A binder for this site on a sigma 54-interacting transcriptional regulator from Bacillus faces a mixed surface of strand, loop and helix. Aromatic and aliphatic side chains lie among charged ones, and any polar group that the binder covers needs a partner in place of water. All structures and binding effects described here are computed estimates that have not been tested by experiment.

Target sequence: MAKQFTKNDQPVLITGEIGTGKSRFAQEMAHSFAAQASMKYIYCPIVDEVTLQEAFTHAANHVLYLDEVSAFSIPMQHQVIRFLEDSPATKIIASSSLSLEAMSVSSSFLPELFYRLNVLHIP

Starting nanobody (VHH): EVQLVESGGGLVQTGDSLRLSCAASGSTDDLYIMAWFRQAPGKQRELVARVTFYDTTFYADFAKVRFTISRDTAKQTVYLQMSSLRPEDTAVYYCAVQARAGFYWGQGTQVTVSS

Predicted complex (target, then binder):
């Protein structure tokens, strides 16, 4: 199980309340994915479209950790979808303390992005 | 672990300027974003401005004209230059940083703007 989480380019979604060790777990996964890879931490609530694009531009040879991805606006969610399509070799780890599934039902979170991130789900 | 120490707050009059400083220490590798937030009495904490390692900035609408954020990477310090201060700018101002291991907050510095 853990071996599969760390050996492919598929995104990982980590869910859980604030303070449950999500970022430490993400760092362990990043290290396992590629021993030489460094993780680039993005705290999503303070990032806008321009800053997100900057982060994507500098993502080469990084694992990206999108902390609290539920905070992204709909245009930014589309940016993530495009990045996943354009850069499949970059490992994406996302976290959310909110239910992305519930937000998809209420149209606050794109169903397409939820399904793309929820490939390897870690509760 | 990152420790943040804000300074530069105080009591000023409407129209005055202040410069806030926040020095980061500890595990300061990979400080991608440095930011200022504020919290006025009875209100939620709100983003004022932030700057990335690559000098990309963002300002809240109320700050766009009157406030300037900058960083000194060598000193691991972020600044907020506030001008034309108004009574509604009265708040505790918090430094925050996005580092490799997480997001960290300072203790806050009080800014009080009198009429």
């Amino acid at each position: 199980m853990a071996k599969q989480f760390t050996k492919n380019d598929q995104p990982v979604l980590i869910t859980g309340e604030i303070g449950t060790g999500k970022s430490r777990f993400a760092q362990e996964m990043a290290h396992s994915f590629a021993a030489q890879a460094s993780m680039k931490y993005i705290y999503c609530p303070i990032v806008d479209e321009v800053t997100l694009q900057e982060a994507f531009t500098h993502a080469a040879n990084h694992v990206l950790y999108l902390d609290e991805v539920s905070a992204f606006s709909i245009p930014m969610q589309h940016q993530v979808i495009r990045f996943l399509e354009d850069s499949p070799a970059t490992k994406i780890i996302a976290s959310s303390s909110l239910s992305l599934e519930a937000m998809s039902v209420s149209s606050s979170f794109l169903p397409e992005l939820f399904y793309r991130l929820n490939v390897l789900h870690i509760p | 672990e990152v420790q943040l120490v804000e300074s530069g707050g105080g009591l000023v009059q409407t129209g005055d300027s202040l410069r806030l400083s926040c020095a980061a220490s500890g595990s300061t590798d990979d400080l991608y974003i440095m930011a200022w937030f504020r919290q006025a009495p009875g209100k939620q904490r709100e983003l004022v401005a932030r700057v990335t390692f690559y000098d990309t900035t963002f300002y809240a609408d109320f700050a766009k004209v009157r406030f300037t954020i900058s960083r000194d990477t060598a000193k691991q310090t972020v600044y907020l230059q506030m001008s034309s201060l108004r009574p509604e700018d009265t708040a505790v101002y918090y430094c925050a940083v996005q580092a490799r291991a997480g997001f960290y907050w300072g203790q806050g510095t009080q800014v009080t703007v009198s009429s």

Numbering is sequential along each chain and follows no antibody scheme. All replacements are in the nanobody, and each mutant is compared with the parent, the best design up to that point.

Phe103Trp, in CDR3, is predicted to be damaging. Neither the starting design nor this mutant, with its larger ring, adopts a reliable pose on the target, so contacts cannot explain the difference.

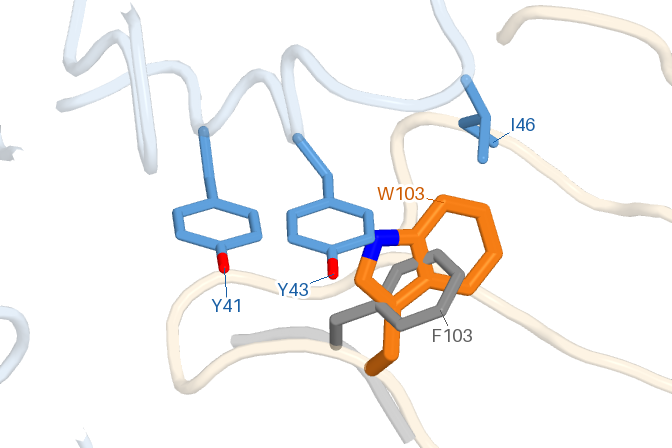
Phe103Trp near target Tyr41, Tyr43 and Ile46, with the old side chain gray, the new one orange and target residues blue. The close-ups each come from a single predicted structure, whose polar contacts are dashed; only those that persist from model to model count as bonds in the text.

With Gly102Ile/Phe103Ile, predicted affinity falls. Two branched aliphatic residues take the place of a flexible glycine and an aromatic ring in CDR3, but the binding mode remains uncertain, as does the cause.

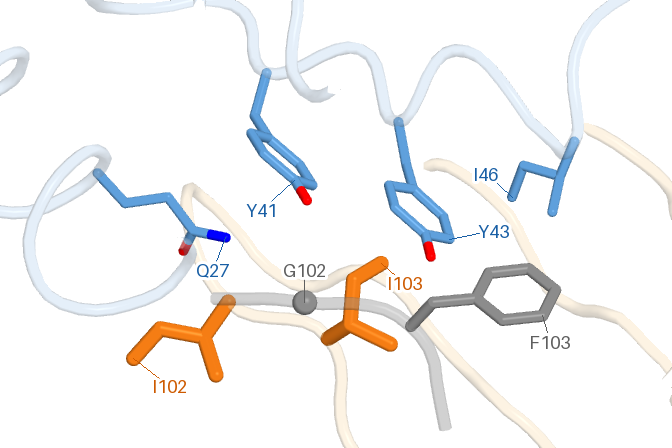
Gly102Ile/Phe103Ile with target Gln27, Tyr41, Tyr43 and Ile46.

Gly102Arg/Phe103Leu is predicted to diminish binding. It adds a positive charge and removes the same ring, again without a dependable pose to interpret. The starting design remains the parent.

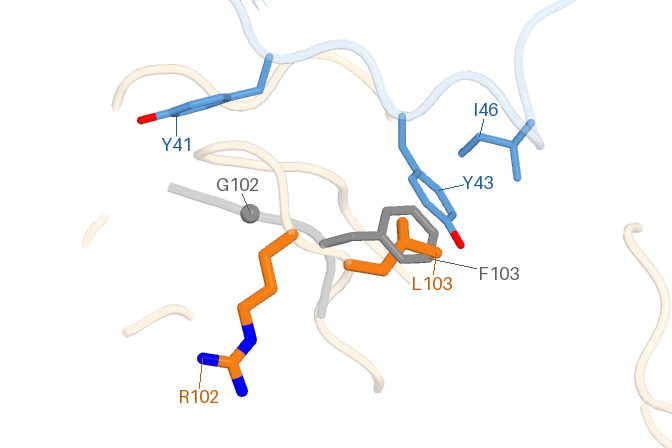
Gly102Arg/Phe103Leu with target Tyr41, Tyr43 and Ile46.

Ile33Val, in CDR1, is predicted to boost binding greatly. A well-defined complex emerges, in which Val33 rests against target Ile46 in the loop and Thr51 in the helix. Valine is one methylene smaller than isoleucine, which suggests that space here is tight. This mutant becomes the parent.

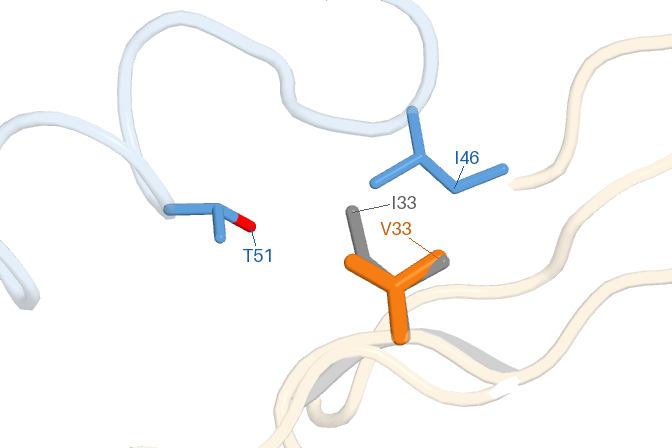
Overlay of Ile33Val with target Ile46 and Thr51.

Val33Phe/Thr56Tyr/Gln98Leu is predicted to be severely damaging, and the defined pose is lost. In the parent, Gln98 of CDR3 hydrogen-bonds to the backbone of target Tyr41 and Tyr43, which a leucine side chain cannot do. Phenylalanine may also crowd position 33, while Thr56 in CDR2 has no stable contact to lose. The three effects cannot be separated.

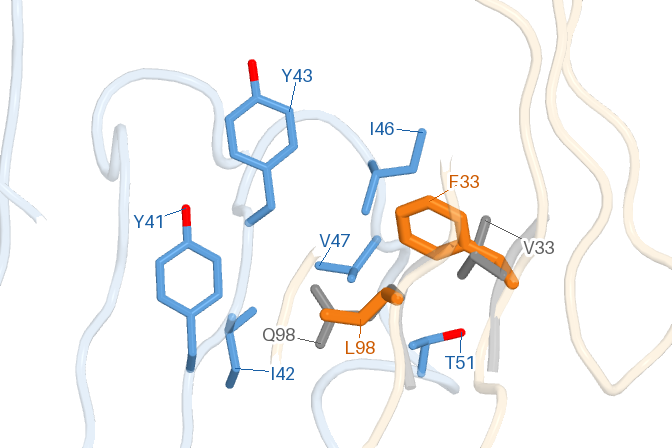
Overlay of Val33Phe and Gln98Leu with target Tyr41, Tyr43, Ile46 and Thr51.

For Phe53Asn/Phe103Leu, predicted affinity falls. Phe53 in CDR2 lies against Val50 and Glu54 of the target helix, whereas the small, polar asparagine makes no lasting contact. Leu103 still meets target Tyr41 and Tyr43 but, unlike phenylalanine, misses target Ile46, which also loses binder Ala35 and Gln98. A hydrogen bond to target Asp48 passes from binder Tyr54 to Thr56. Reduced nonpolar burial is the likely cost.

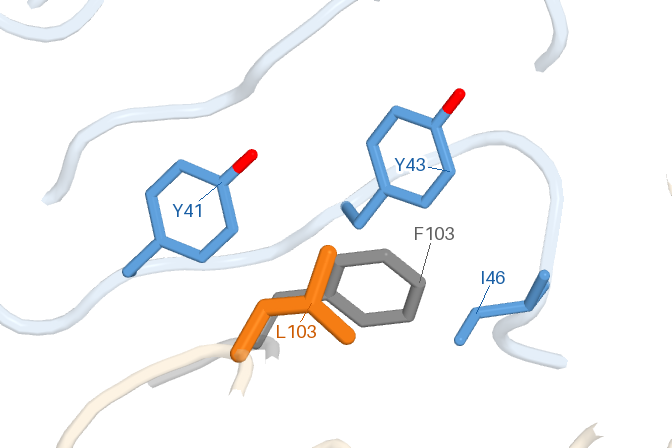
Phe103Leu with target Tyr41, Tyr43 and Ile46.

Val33Ala/Phe53Leu/Gly102Lys is predicted to diminish binding sharply, leaving no reliable pose. Smaller side chains at 33 and 53 plausibly cover less of the target loop and helix. Lysine also adds bulk and charge where Gly102 only grazes target Tyr41.

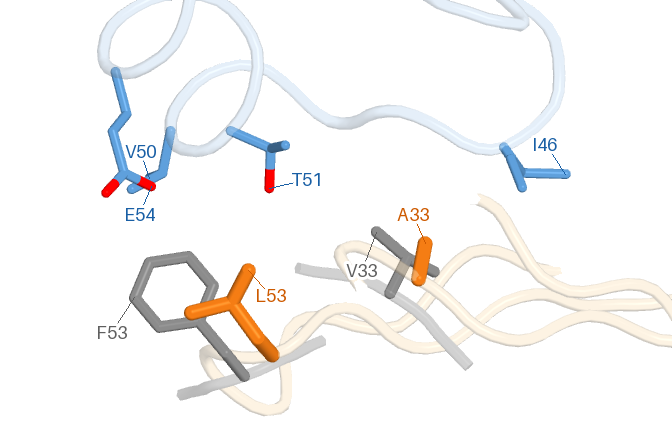
Val33Ala and Phe53Leu with target Ile46, Val50, Thr51 and Glu54.

With Ala35Leu/Tyr54Arg/Phe103Tyr, predicted affinity falls steeply and the complex becomes ill-defined. Ala35 in CDR1 and Phe103 both touch target Ile46 in the parent, so extra bulk or a hydroxyl group may be hard to accommodate. Tyr54 in CDR2, which hydrogen-bonds to target Asp48, is replaced too, so no single cause can be assigned.

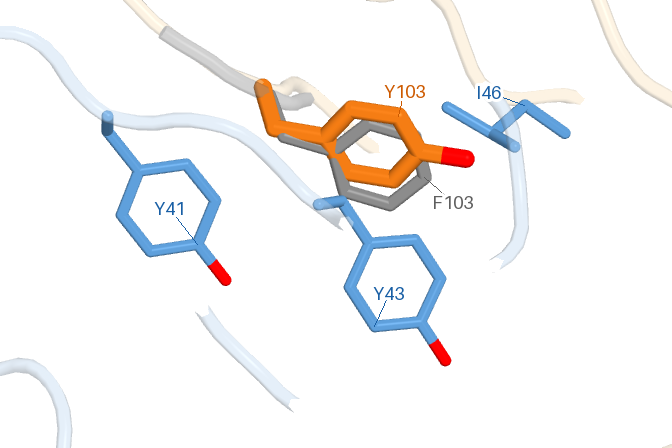
Overlay of Phe103Tyr with target Tyr41, Tyr43 and Ile46.

Phe53His/Tyr54Met/Gln98Leu is predicted to be highly damaging, and the binder has no settled position. The ring facing the target helix becomes more polar, and the side chains that hydrogen-bond to target Asp48 and to the target strand are both gone. Both mutants carrying Gln98Leu thus lose the pose, which suggests, without proving, that the strand bonds matter.

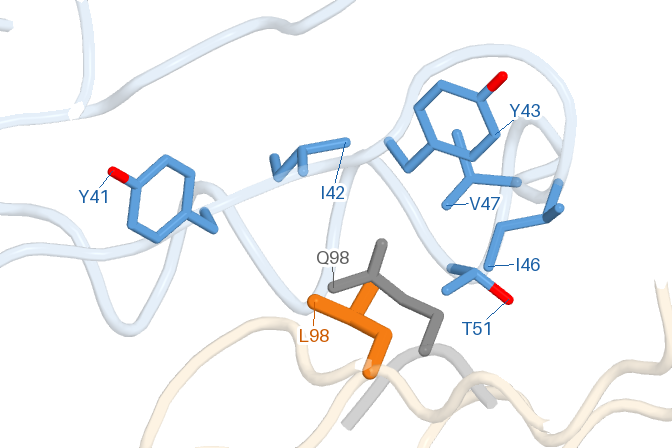
Gln98Leu with target Tyr41, Tyr43, Ile46 and Val47.

Ala35Arg/Arg100Asp is predicted to diminish binding greatly and yields no trustworthy pose. A long, charged arginine probably fits poorly where alanine touches the nonpolar target Ile46. In CDR3, aspartate shortens the side chain that lies against target His58 and reverses its charge.

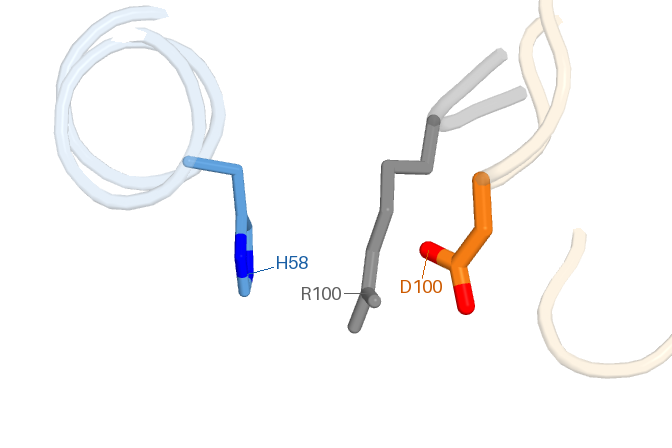
Overlay of Arg100Asp with target His58.

Tyr32Trp/Tyr54Arg/Ala99Thr is predicted to be advantageous and becomes the parent. In CDR1, Tyr32 reaches only target Thr51, whereas the broader indole also covers Glu54 and Ala55 of the target helix. Arg54 keeps contact with target Val50 but gives up the hydrogen bond to target Asp48, which therefore appears dispensable. Position 99 in CDR3 makes no steady contact before or after, and Gln98 exchanges target Ile46 for Ile42. Wider helix coverage is a plausible source of the gain, although tryptophan is not tested alone.

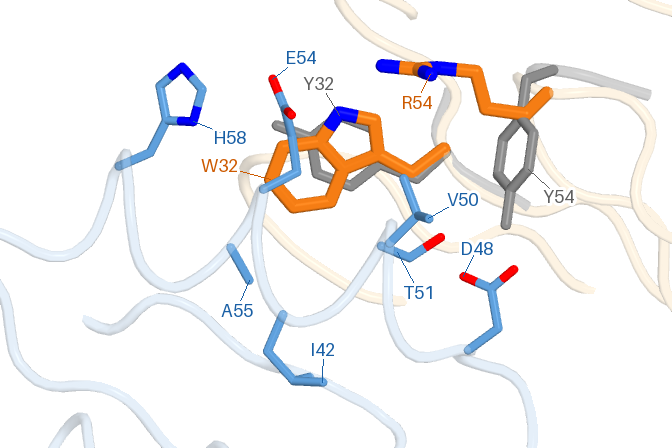
Tyr32Trp and Tyr54Arg with target Asp48, Val50, Thr51, Glu54 and Ala55.

With Trp32His/Thr52Phe, predicted affinity falls sharply and the pose is no longer reliable. Histidine offers the target helix a smaller, more polar ring. Thr52 in CDR2 just brushes target Asp48 and Thr51, and there may be no room there for a phenyl group.

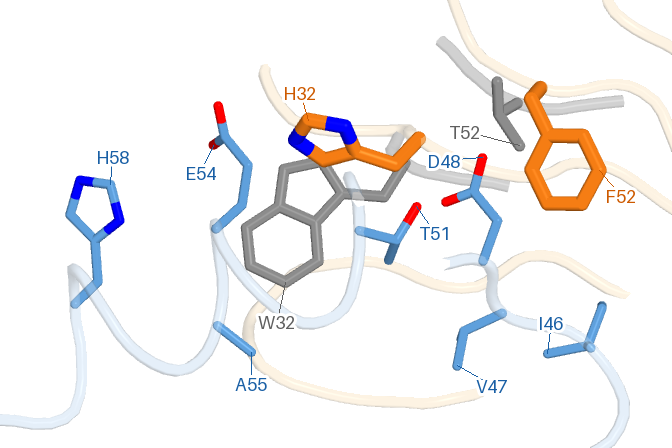
Trp32His/Thr52Phe with target Asp48, Thr51, Glu54 and Ala55.

Arg50Gly/Arg100Phe is predicted to be strongly damaging. Arg50 in CDR2 donates a hydrogen bond to the backbone of target Ile46, and glycine retains no stable contact. Phe100 still lies against target His58 but cannot hydrogen-bond to it as arginine does. Binder Phe58 gains contact with target Ile46, apparently too little to offset the lost polar interactions.

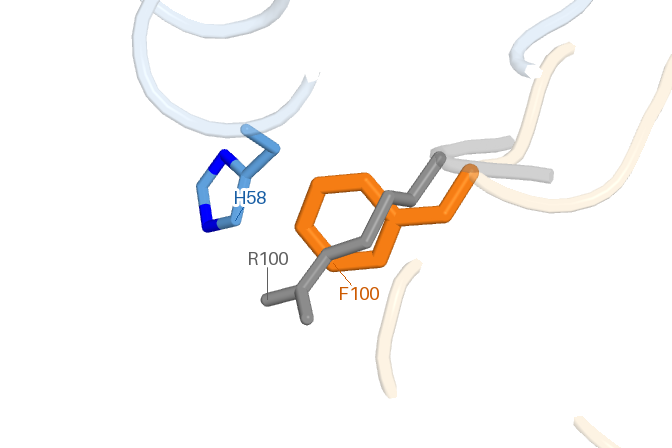
Arg100Phe with target His58.

For Gln98Asn/Arg100Ser, predicted affinity rises, and both replacements are carried forward. The shorter amide of Asn98 preserves the hydrogen bonds to the backbone of target Tyr41 and Tyr43. Ser100 gives up target His58, but its own backbone now bonds to that of target Tyr41. Binder Trp32 gains target Ile42, while framework Phe37 loses target Tyr43. Together, the shorter side chains may let CDR3 lie closer along the target strand.

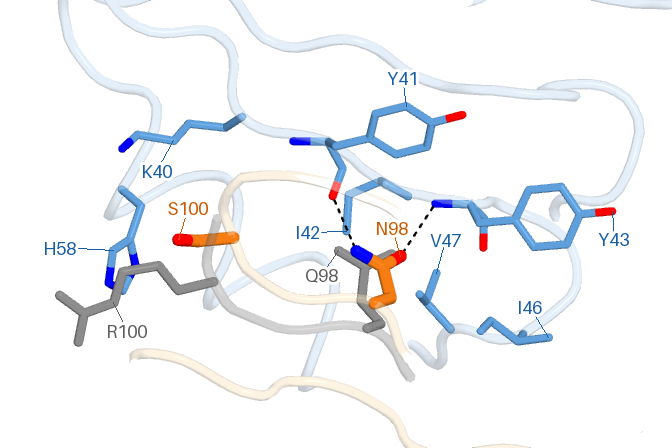
Gln98Asn/Arg100Ser with target Tyr41, Ile42, Tyr43 and His58.

Thr52Ile/Phe53Trp/Ser100Asp is predicted to diminish binding greatly. Asp100 keeps the backbone bond and forms a salt bridge with target Lys40, and binder Arg50 forms another with target Asp48. However, Trp53 only grazes target Glu54, whereas Phe53 covers target Val50, Thr51 and Glu54, and Ile52 stays marginal. Binder Trp32 also loses target Glu54 and His58, and framework Leu47 loses target Ile46. The new ion pairs seem unable to repay this loss of packing.

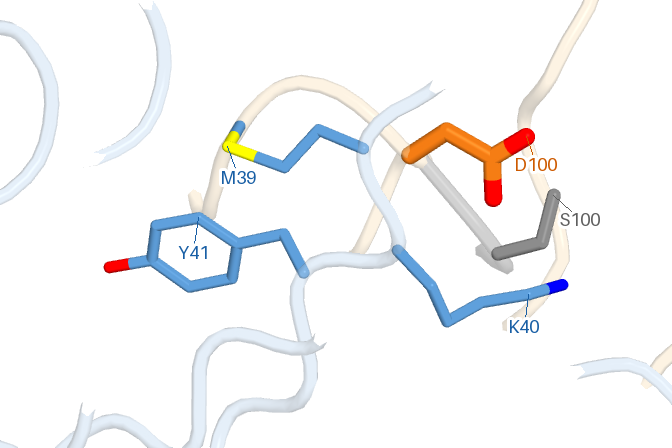
Ser100Asp with target Met39, Lys40 and Tyr41.

Asn98Gly/Ser100Glu/Phe103Glu is predicted to be severely damaging, and no dependable pose remains. Glycine removes the amide that holds the target strand, and Glu103 puts a charge where phenylalanine meets target Tyr41, Tyr43 and Ile46. Either could be costly, and the share due to Glu100 is unknown.

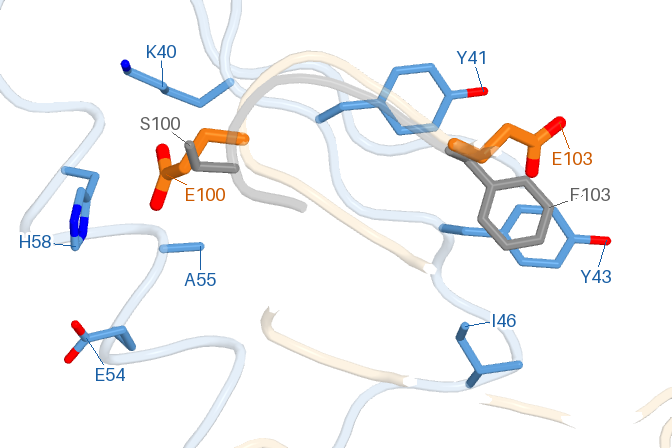
Overlay of Ser100Glu and Phe103Glu with target Lys40, Tyr41, Tyr43 and Ile46.

The best design overall carries Tyr32Trp/Ile33Val/Tyr54Arg/Gln98Asn/Ala99Thr/Arg100Ser. It is predicted to bind far better than the starting nanobody, and its interface is modelled with confidence.

Final sequence: EVQLVESGGGLVQTGDSLRLSCAASGSTDDLWVMAWFRQAPGKQRELVARVTFRDTTFYADFAKVRFTISRDTAKQTVYLQMSSLRPEDTAVYYCAVNTSAGFYWGQGTQVTVSS

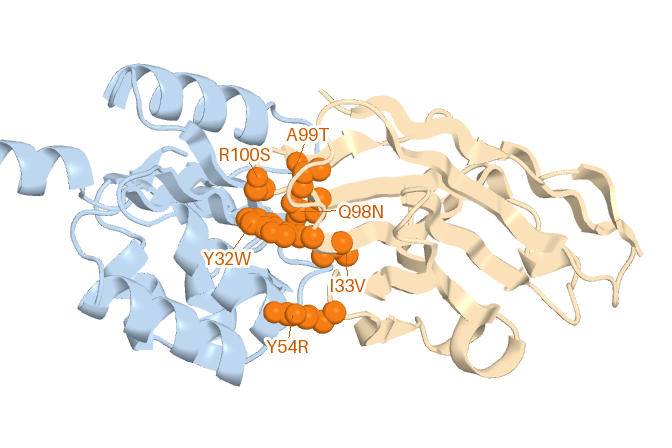
The whole final complex, with the target pale blue, the binder pale orange and side chains that differ from the start as orange spheres.

The predictions favor a binder that combines close nonpolar packing with hydrogen bonds to the target backbone. In the loop, target Ile46 is surrounded by binder Val33, Phe103 and framework Phe37 and Leu47, while binder Arg50 holds its backbone. Valine in place of isoleucine at 33 is the only gain isolated by a single replacement; the other preferences are largely inferred from combinations. The target helix suits aromatic side chains, tryptophan at binder position 32 and phenylalanine at 53. The target strand suits an amide at 98, a small residue such as serine at 100 that pairs through its backbone, and phenylalanine at 103 against the tyrosines.

The predictions disfavor mutants that add bulk at binder positions 33, 35 or 52, shrink 32 or Val33, replace Gly102 or either phenylalanine at 53 and 103, or remove the hydrogen-bonding groups at 50 and 98. Acidic residues at 100 appear only in mutants of lower predicted affinity, and salt bridges gained at the expense of packing seem a poor exchange on this surface.